A nanobody against the flagellar protein FliJ

The target was FliJ from Rhodobacterales, with this sequence: MSAKRRRALALMERLRGLDIDEVSREMADARSQMEKLTASRTELREKLETERNVTRPEALPYVSSFVEAVTRQIRRIDAKITDLEPVLSKFEDQMRELYREQKVYESVRLRDLRNEQIAAEKRETAEMEELTLLRWNR

The binder was a nanobody, and it began as follows: QVQLQESGGGLVQPGGSLRLSCAASGFTGEILAERWYRQAPGEEREFVAFILVVLGDTNYADSVKGRFTISRDNGKNTLYLQMNSLKPEDTAVYFCVALASGRPPSWGQGTQVTVSS

Predicted structure:
Amino acid sequence: MSAKRRRALALMERLRGLDIDEVSREMADARSQMEKLTASRTELREKLETERNVTRPEALPYVSSFVEAVTRQIRRIDAKITDLEPVLSKFEDQMRELYREQKVYESVRLRDLRNEQIAAEKRETAEMEELTLLRWNR
Amino acid sequence: QVQLQESGGGLVQPGGSLRLSCAASGFTGEILAERWYRQAPGEEREFVAFILVVLGDTNYADSVKGRFTISRDNGKNTLYLQMNSLKPEDTAVYFCVALASGRPPSWGQGTQVTVSS
Repeated sequence: MSAKRRRALALMERLRGLDIDEVSREMADARSQMEKLTASRTELREKLETERNVTRPEALPYVSSFVEAVTRQIRRIDAKITDLEPVLSKFEDQMRELYREQKVYESVRLRDLRNEQIAAEKRETAEMEELTLLRWNR
Repeated sequence: QVQLQESGGGLVQPGGSLRLSCAASGFTGEILAERWYRQAPGEEREFVAFILVVLGDTNYADSVKGRFTISRDNGKNTLYLQMNSLKPEDTAVYFCVALASGRPPSWGQGTQVTVSS
């Protein structure tokens, strides 16, 4: 095996790293959107609890209309969260696959390097044994 | 393998407009997210705009907010970047990127935008 092959494997490792970086950026943006949706839902739920404590009779018709509007908006946010969850899962799956592929290139490269080191050590040992024999048999 | 082809670049005067397109082909899966990046000579690649396809949500670099609009035609699997009020500092090669389900990110080859008097 040659240093040229190991350099090609290192390049493939690096290219997978660039793919990982890009997917990571996409995941971060999608997670930020999920955080915004979740925060909006929490705020609306808090507003809903505040309005449920209204006891004045003249306010009750306005409370019902407000509750209906906020509930509809919470449902729309829930639908968006439901649509986004599988997308985040797909990004995570993609990250795992890219890491797995990068690890394959790394493992092959390191194994080839280790095998070359072992072969070089065997050659050096054989050369030193030959030189020792030559000096002994002067 | 997803193939991306940018088009719509060119030479335009300051204050002018261009619309970039990025057509996806050879693709059979679901595109989850798309981005535009740009790169000027001797500079690092810079984020321009993002779209999360499932929700249609967008985000922009501060330097282009209010001037650029990212959009998609889902029926044509084509990403757009409408660039208005162009400035000389917008001069760059513009690249689209698509992340499809189960595929590594795909990059276009780029289209040149030059804003000069």

The site lay on two helical stretches of the target. One, from R16 to L37, was rich in acidic residues, including D19, E22, E26 and D29. The other, from K80 to E101, offered the hydrophobic L84, V87, F91 and L98 alongside K90 and Q94. Numbering runs sequentially along each chain and follows no antibody scheme.

Every structure and binding effect described here was computed, not measured. Each variant was made from the best design so far, which we will call the parent, and was compared with it.

We begin in the binder's CDR3, with a swap of P to S at position 105. It was predicted to be highly damaging. The proline had rested against target D19, E22 and V23, and with serine the nanobody could not be placed reliably. Proline supplies a nonpolar ring and restrains the backbone, and either property may have been missed.

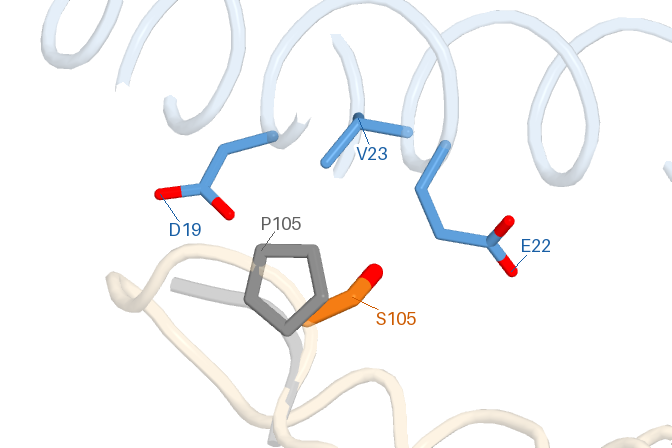
P to S at position 105, laid onto the parent's pose, with the old side chain in gray, the new one in orange, and target D19, E22 and V23 in blue. Here and below, any dashes link polar atoms that lie close in one sampled model; some don't hold up in repeat predictions, and the text doesn't count them.

Swapping L to S at position 99 was predicted to weaken binding greatly. This CDR3 leucine had touched target V23 and E26 on one helix and F91 and Q94 on the other. No convincing complex emerged with serine, which was probably too small and polar for the space between them.

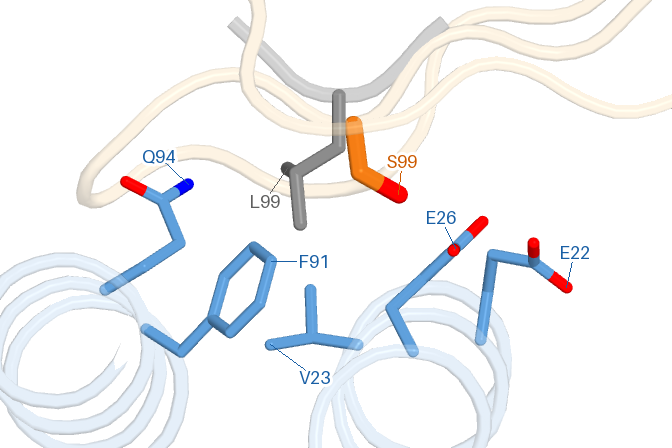
L to S at position 99, overlaid on the parent's pose among target E22, V23, E26, F91 and Q94.

The next variant combined E to D at position 30, A to S at position 33 and R to S at position 103. It was far inferior by the score. In the parent's CDR1, E30 had formed a salt bridge with target K90, while A33 had grazed target E26 and F91. Binder R103 had hydrogen-bonded through its backbone to target Q94. The shorter aspartate may have struggled to reach the lysine, but the variant's placement was uncertain and no single swap could be blamed.

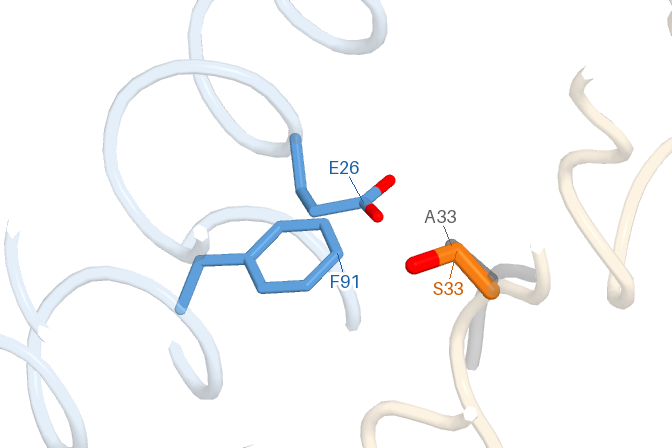
A to S at position 33, beside target E26 and F91.

Then came D to S at position 57, S to T at position 101 and R to T at position 103, a set predicted to be neutral. Binder position 57 lost its hydrogen bond to target Q33, while T101 sat more closely against target K90 and framework W107 picked up target E22. T103 kept the bond to target Q94, as a backbone interaction can when the side chain changes. The starting design remained the parent.

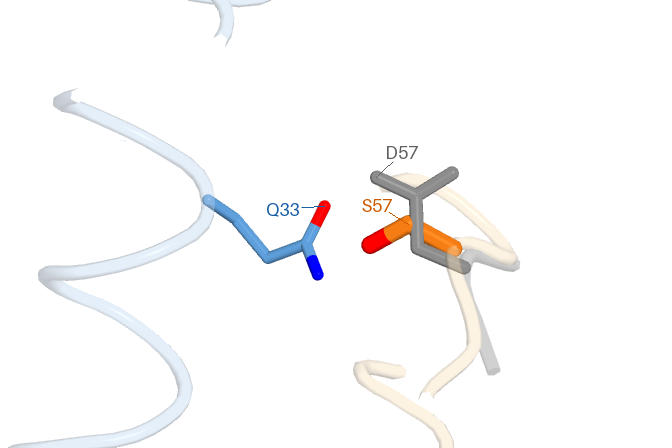
D to S at position 57, next to target Q33.

Changing R to Q at position 35, L to G at position 52 and L to M at position 99 was predicted to be strongly deleterious. Binder R35 had made salt bridges with target E22, E26 and D29, despite lying near the positive R25. Binder L52 had covered target A30, and L99 had spanned the helices. The variant had no dependable binding mode, perhaps because it gave up charge pairing and nonpolar contact at once.

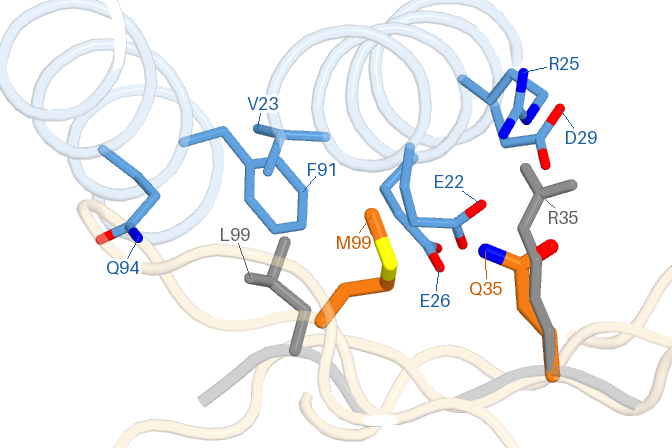
R to Q at position 35 and L to M at position 99, laid onto the parent's pose, with target E22, V23, R25, E26, D29, F91 and Q94.

A variant with R to G at position 35, F to L at position 50 and P to R at position 105 scored far below the parent. It removed the arginine that paired with the target's acids, the aromatic ring over target D29, and the proline against target D19, E22 and V23. An arginine at 105 might seem suited to those acids, but no trustworthy structure supported that idea, and the effects of the swaps could not be separated.

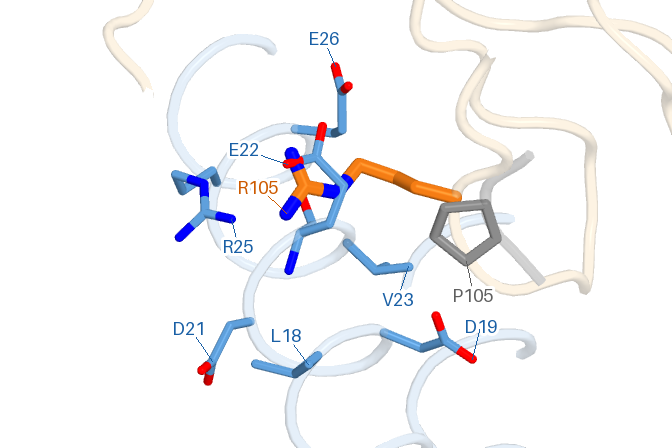
P to R at position 105, superimposed on the parent's pose near target D19, E22, V23 and their neighbours.

With L to Y at position 99 alone, predicted binding was much weaker, and the complex was left ill defined. Tyrosine is larger and more rigid than leucine, so it plausibly crowded the gap between target V23, E26 and F91. Taken with the serine result, this suggested that both size and polarity mattered here.

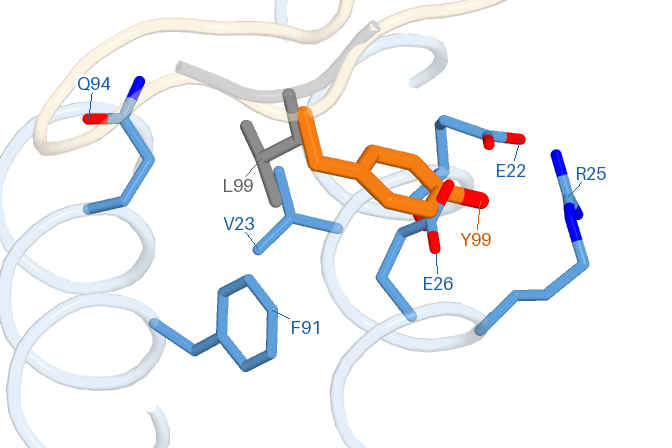
L to Y at position 99, set on the parent's pose amid target V23, E26, F91, Q94 and nearby residues.

The swap of G to S at position 102 was predicted to be severely damaging. The glycine had only brushed target Q94, so contacts did not explain why the variant lacked a reliable fit. Glycine allows backbone angles that other residues resist, and CDR3 may have needed that freedom.

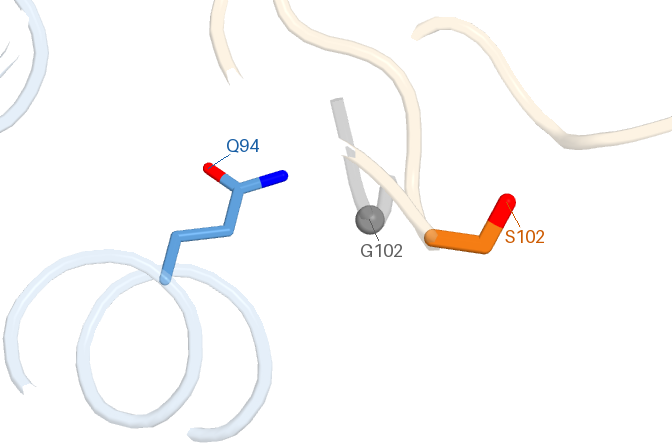
G to S at position 102, near target Q94.

Next, D to S at position 57 was tried by itself, and it was predicted to be advantageous. Like the aspartate, this CDR2 serine lay against target Q33 and hydrogen-bonded to it. Elsewhere, binder V54 gained contact with target L84, and binder R35 lost its salt bridge to target E22. A neutral glutamine needs no charged partner, so serine may have done the same job at a lower cost in shedding water. This variant became the parent.

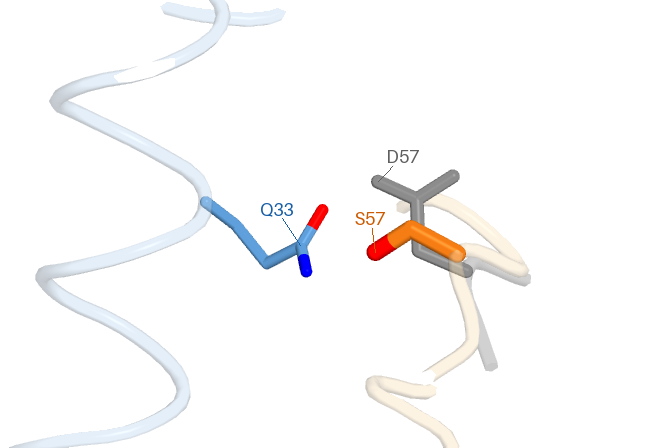
D to S at position 57, shown with target Q33.

On that background, L to V at position 99 was predicted to strengthen binding. Valine kept the contacts with target V23, E26 and F91 but no longer reached Q94. Binder E30 settled against target K90, while binder R35 lost its salt bridge to target E26. A compact hydrocarbon seemed to suit the gap, being more hydrophobic than serine and less bulky than leucine or tyrosine. V99 was carried forward with S57.

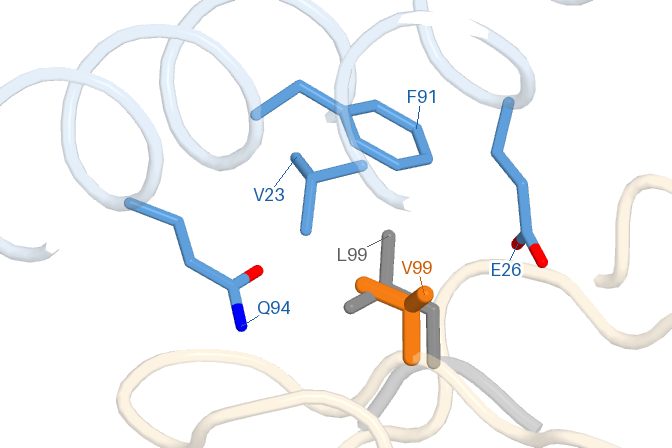
L to V at position 99, among target V23, E26, F91 and Q94.

Swapping S to R at position 101 gave a variant far inferior by the score. The serine had made only glancing contact with target K90, and with arginine no credible docking was found. A long, positive side chain beside that lysine could have caused repulsion, crowding or both.

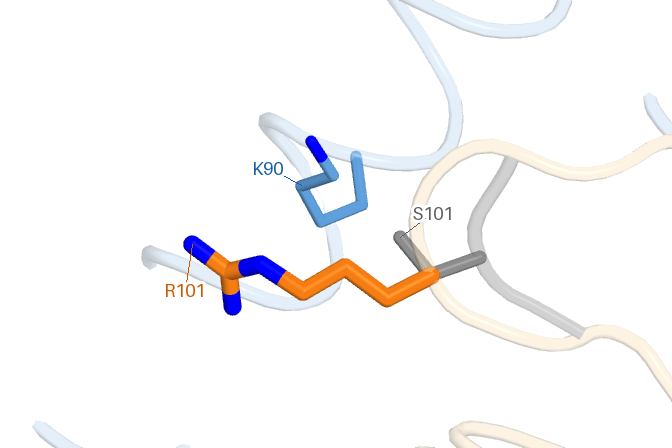
S to R at position 101, beside target K90.

S to A at position 101 was predicted to be tolerated, with no clear gain. Alanine skimmed target K90 just as serine had, although binder R35 lost a hydrogen bond to the backbone of target R25. The serine hydroxyl thus appeared dispensable, and the parent was kept.

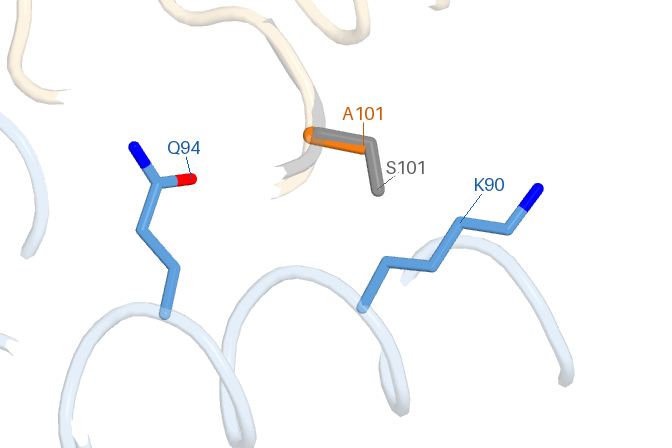
S to A at position 101, with target K90 and Q94.

For R to Q at position 103, the prediction was neutral. The backbone hydrogen bond to target Q94 survived, as it had with threonine, while binder E30 lost some close contact with target K90. This position seemed to work mainly through its main chain. The swap was not adopted.

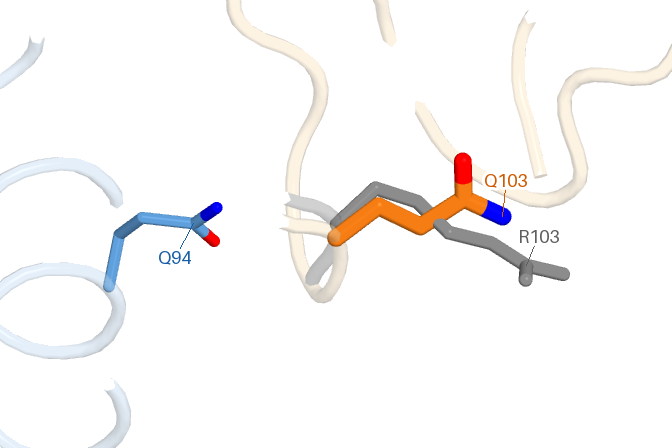
R to Q at position 103, next to target Q94.

In CDR1, L to N at position 32 was predicted to be very deleterious. The leucine had nestled against target V87, K90 and F91, and without it the nanobody found no well-supported position. Asparagine is of similar size, but its amide needs hydrogen-bond partners that this largely nonpolar patch probably could not supply.

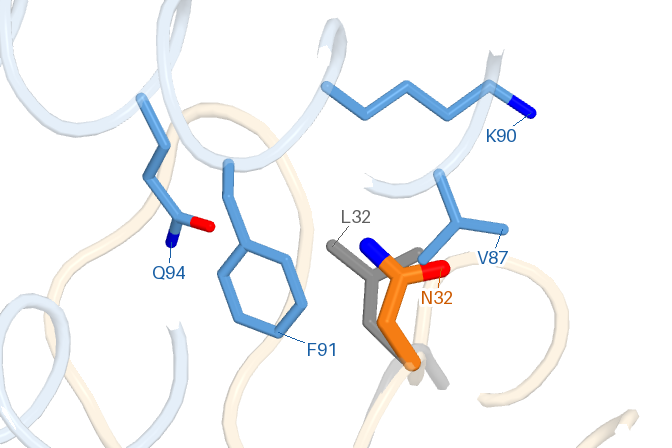
L to N at position 32, overlaid on the parent's pose by target V87, K90, F91 and Q94.

Another variant joined A to S at position 33, F to T at position 50 and P to R at position 104. Together they were predicted to be beneficial. Binder S33 stayed against target E26 and added a hydrogen bond that alanine could not make. T50 gave up most of the phenylalanine's contact with target E26 and D29, and binder R35 lost its bond to the backbone of target R25.

Where P104 had hardly reached target D19 and Q94, R104 lay along target R16, D19 and L98. Its long side chain extended the interface, though it brought a positive charge close to that of R16. The added surface and hydrogen bond may have outweighed the losses, but no swap was tested alone. All three passed into the new parent.

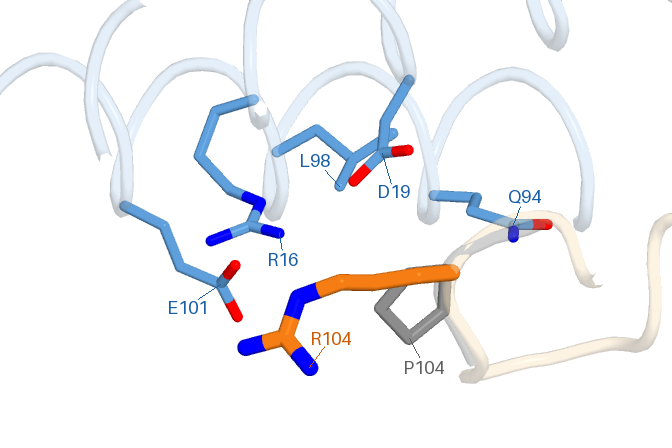
P to R at position 104, with target R16, D19, Q94, L98 and E101.

The combination of E to T at position 30, R to G at position 104 and P to T at position 105 was predicted to weaken binding. T30 lost the salt bridge to target K90, and G104 kept little of the arginine's reach. T105 hydrogen-bonded to target D19 and still touched E22, but let go of V23. Binder W107 also left target E22. Binder R35 regained salt bridges to target E22 and E26, apparently too little compensation, and the parent stood.

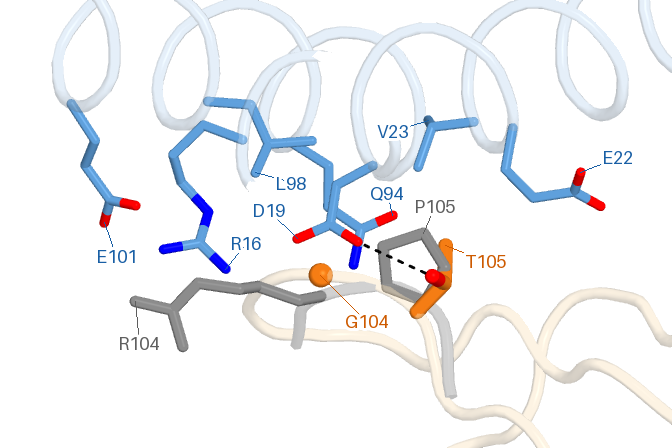
R to G at position 104 and P to T at position 105, facing target R16, D19, E22, V23, Q94, L98 and E101.

E to L at position 30 was predicted to be greatly damaging. The glutamate had both leaned on target K90 and paired with its charge, and the variant could not be positioned with any confidence. Leucine might touch the lysine's hydrocarbon stem but cannot form a salt bridge, which was likely the important loss.

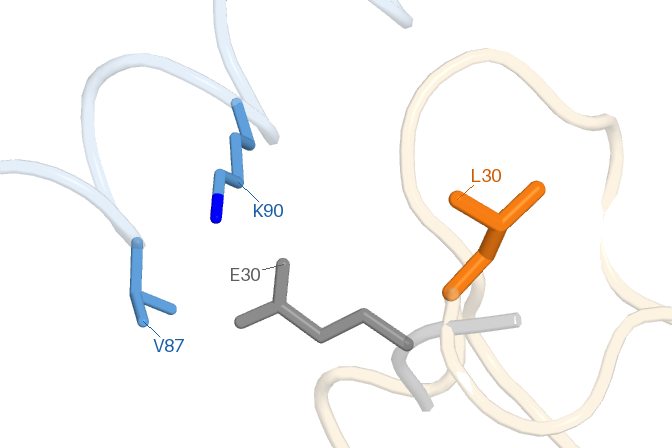
E to L at position 30, laid onto the parent's pose near target V87 and K90.

The best design overall therefore carried A to S at position 33, F to T at position 50, D to S at position 57, L to V at position 99 and P to R at position 104. It was far superior to the start by the score, and its interface was modelled with confidence.

Its sequence was: QVQLQESGGGLVQPGGSLRLSCAASGFTGEILSERWYRQAPGEEREFVATILVVLGSTNYADSVKGRFTISRDNGKNTLYLQMNSLKPEDTAVYFCVAVASGRRPSWGQGTQVTVSS

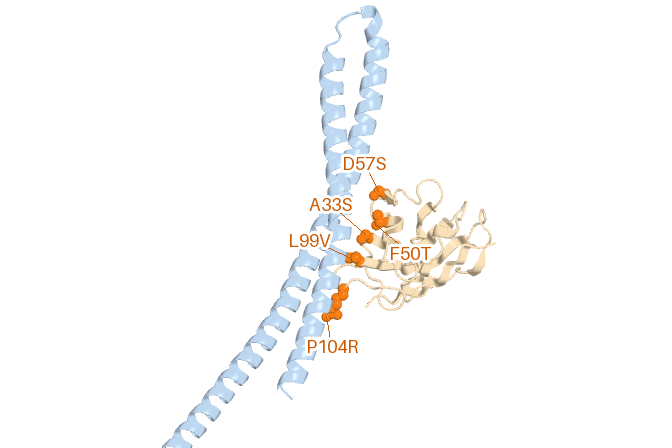
The whole final complex, with the target in pale blue, the binder in pale orange and the side chains that differ from the start as orange spheres.

So what did this target want from a binder? The predictions favored a hydrophobic centre, with leucine at binder position 32 against target V87, K90 and F91, and a compact valine at 99 against target V23, E26 and F91. Around it they favored glutamate at 30 to pair with target K90, proline at 105 over target D19, E22 and V23, glycine at 102, and a small neutral serine at 57 beside target Q33.

Along the acidic helix, the best model kept binder R35 paired with target D29 and binder Y37 hydrogen-bonded to target E22 and R25, though neither was varied alone. Binder S33, T50 and R104 were favored as a group. Position 103 allowed more choice, probably because its backbone made the bond to target Q94.

The predictions argued against polar residues at binder positions 32 and 99, a bulky aromatic at 99, arginine at 101 next to target K90, and giving up E30, G102 or P105.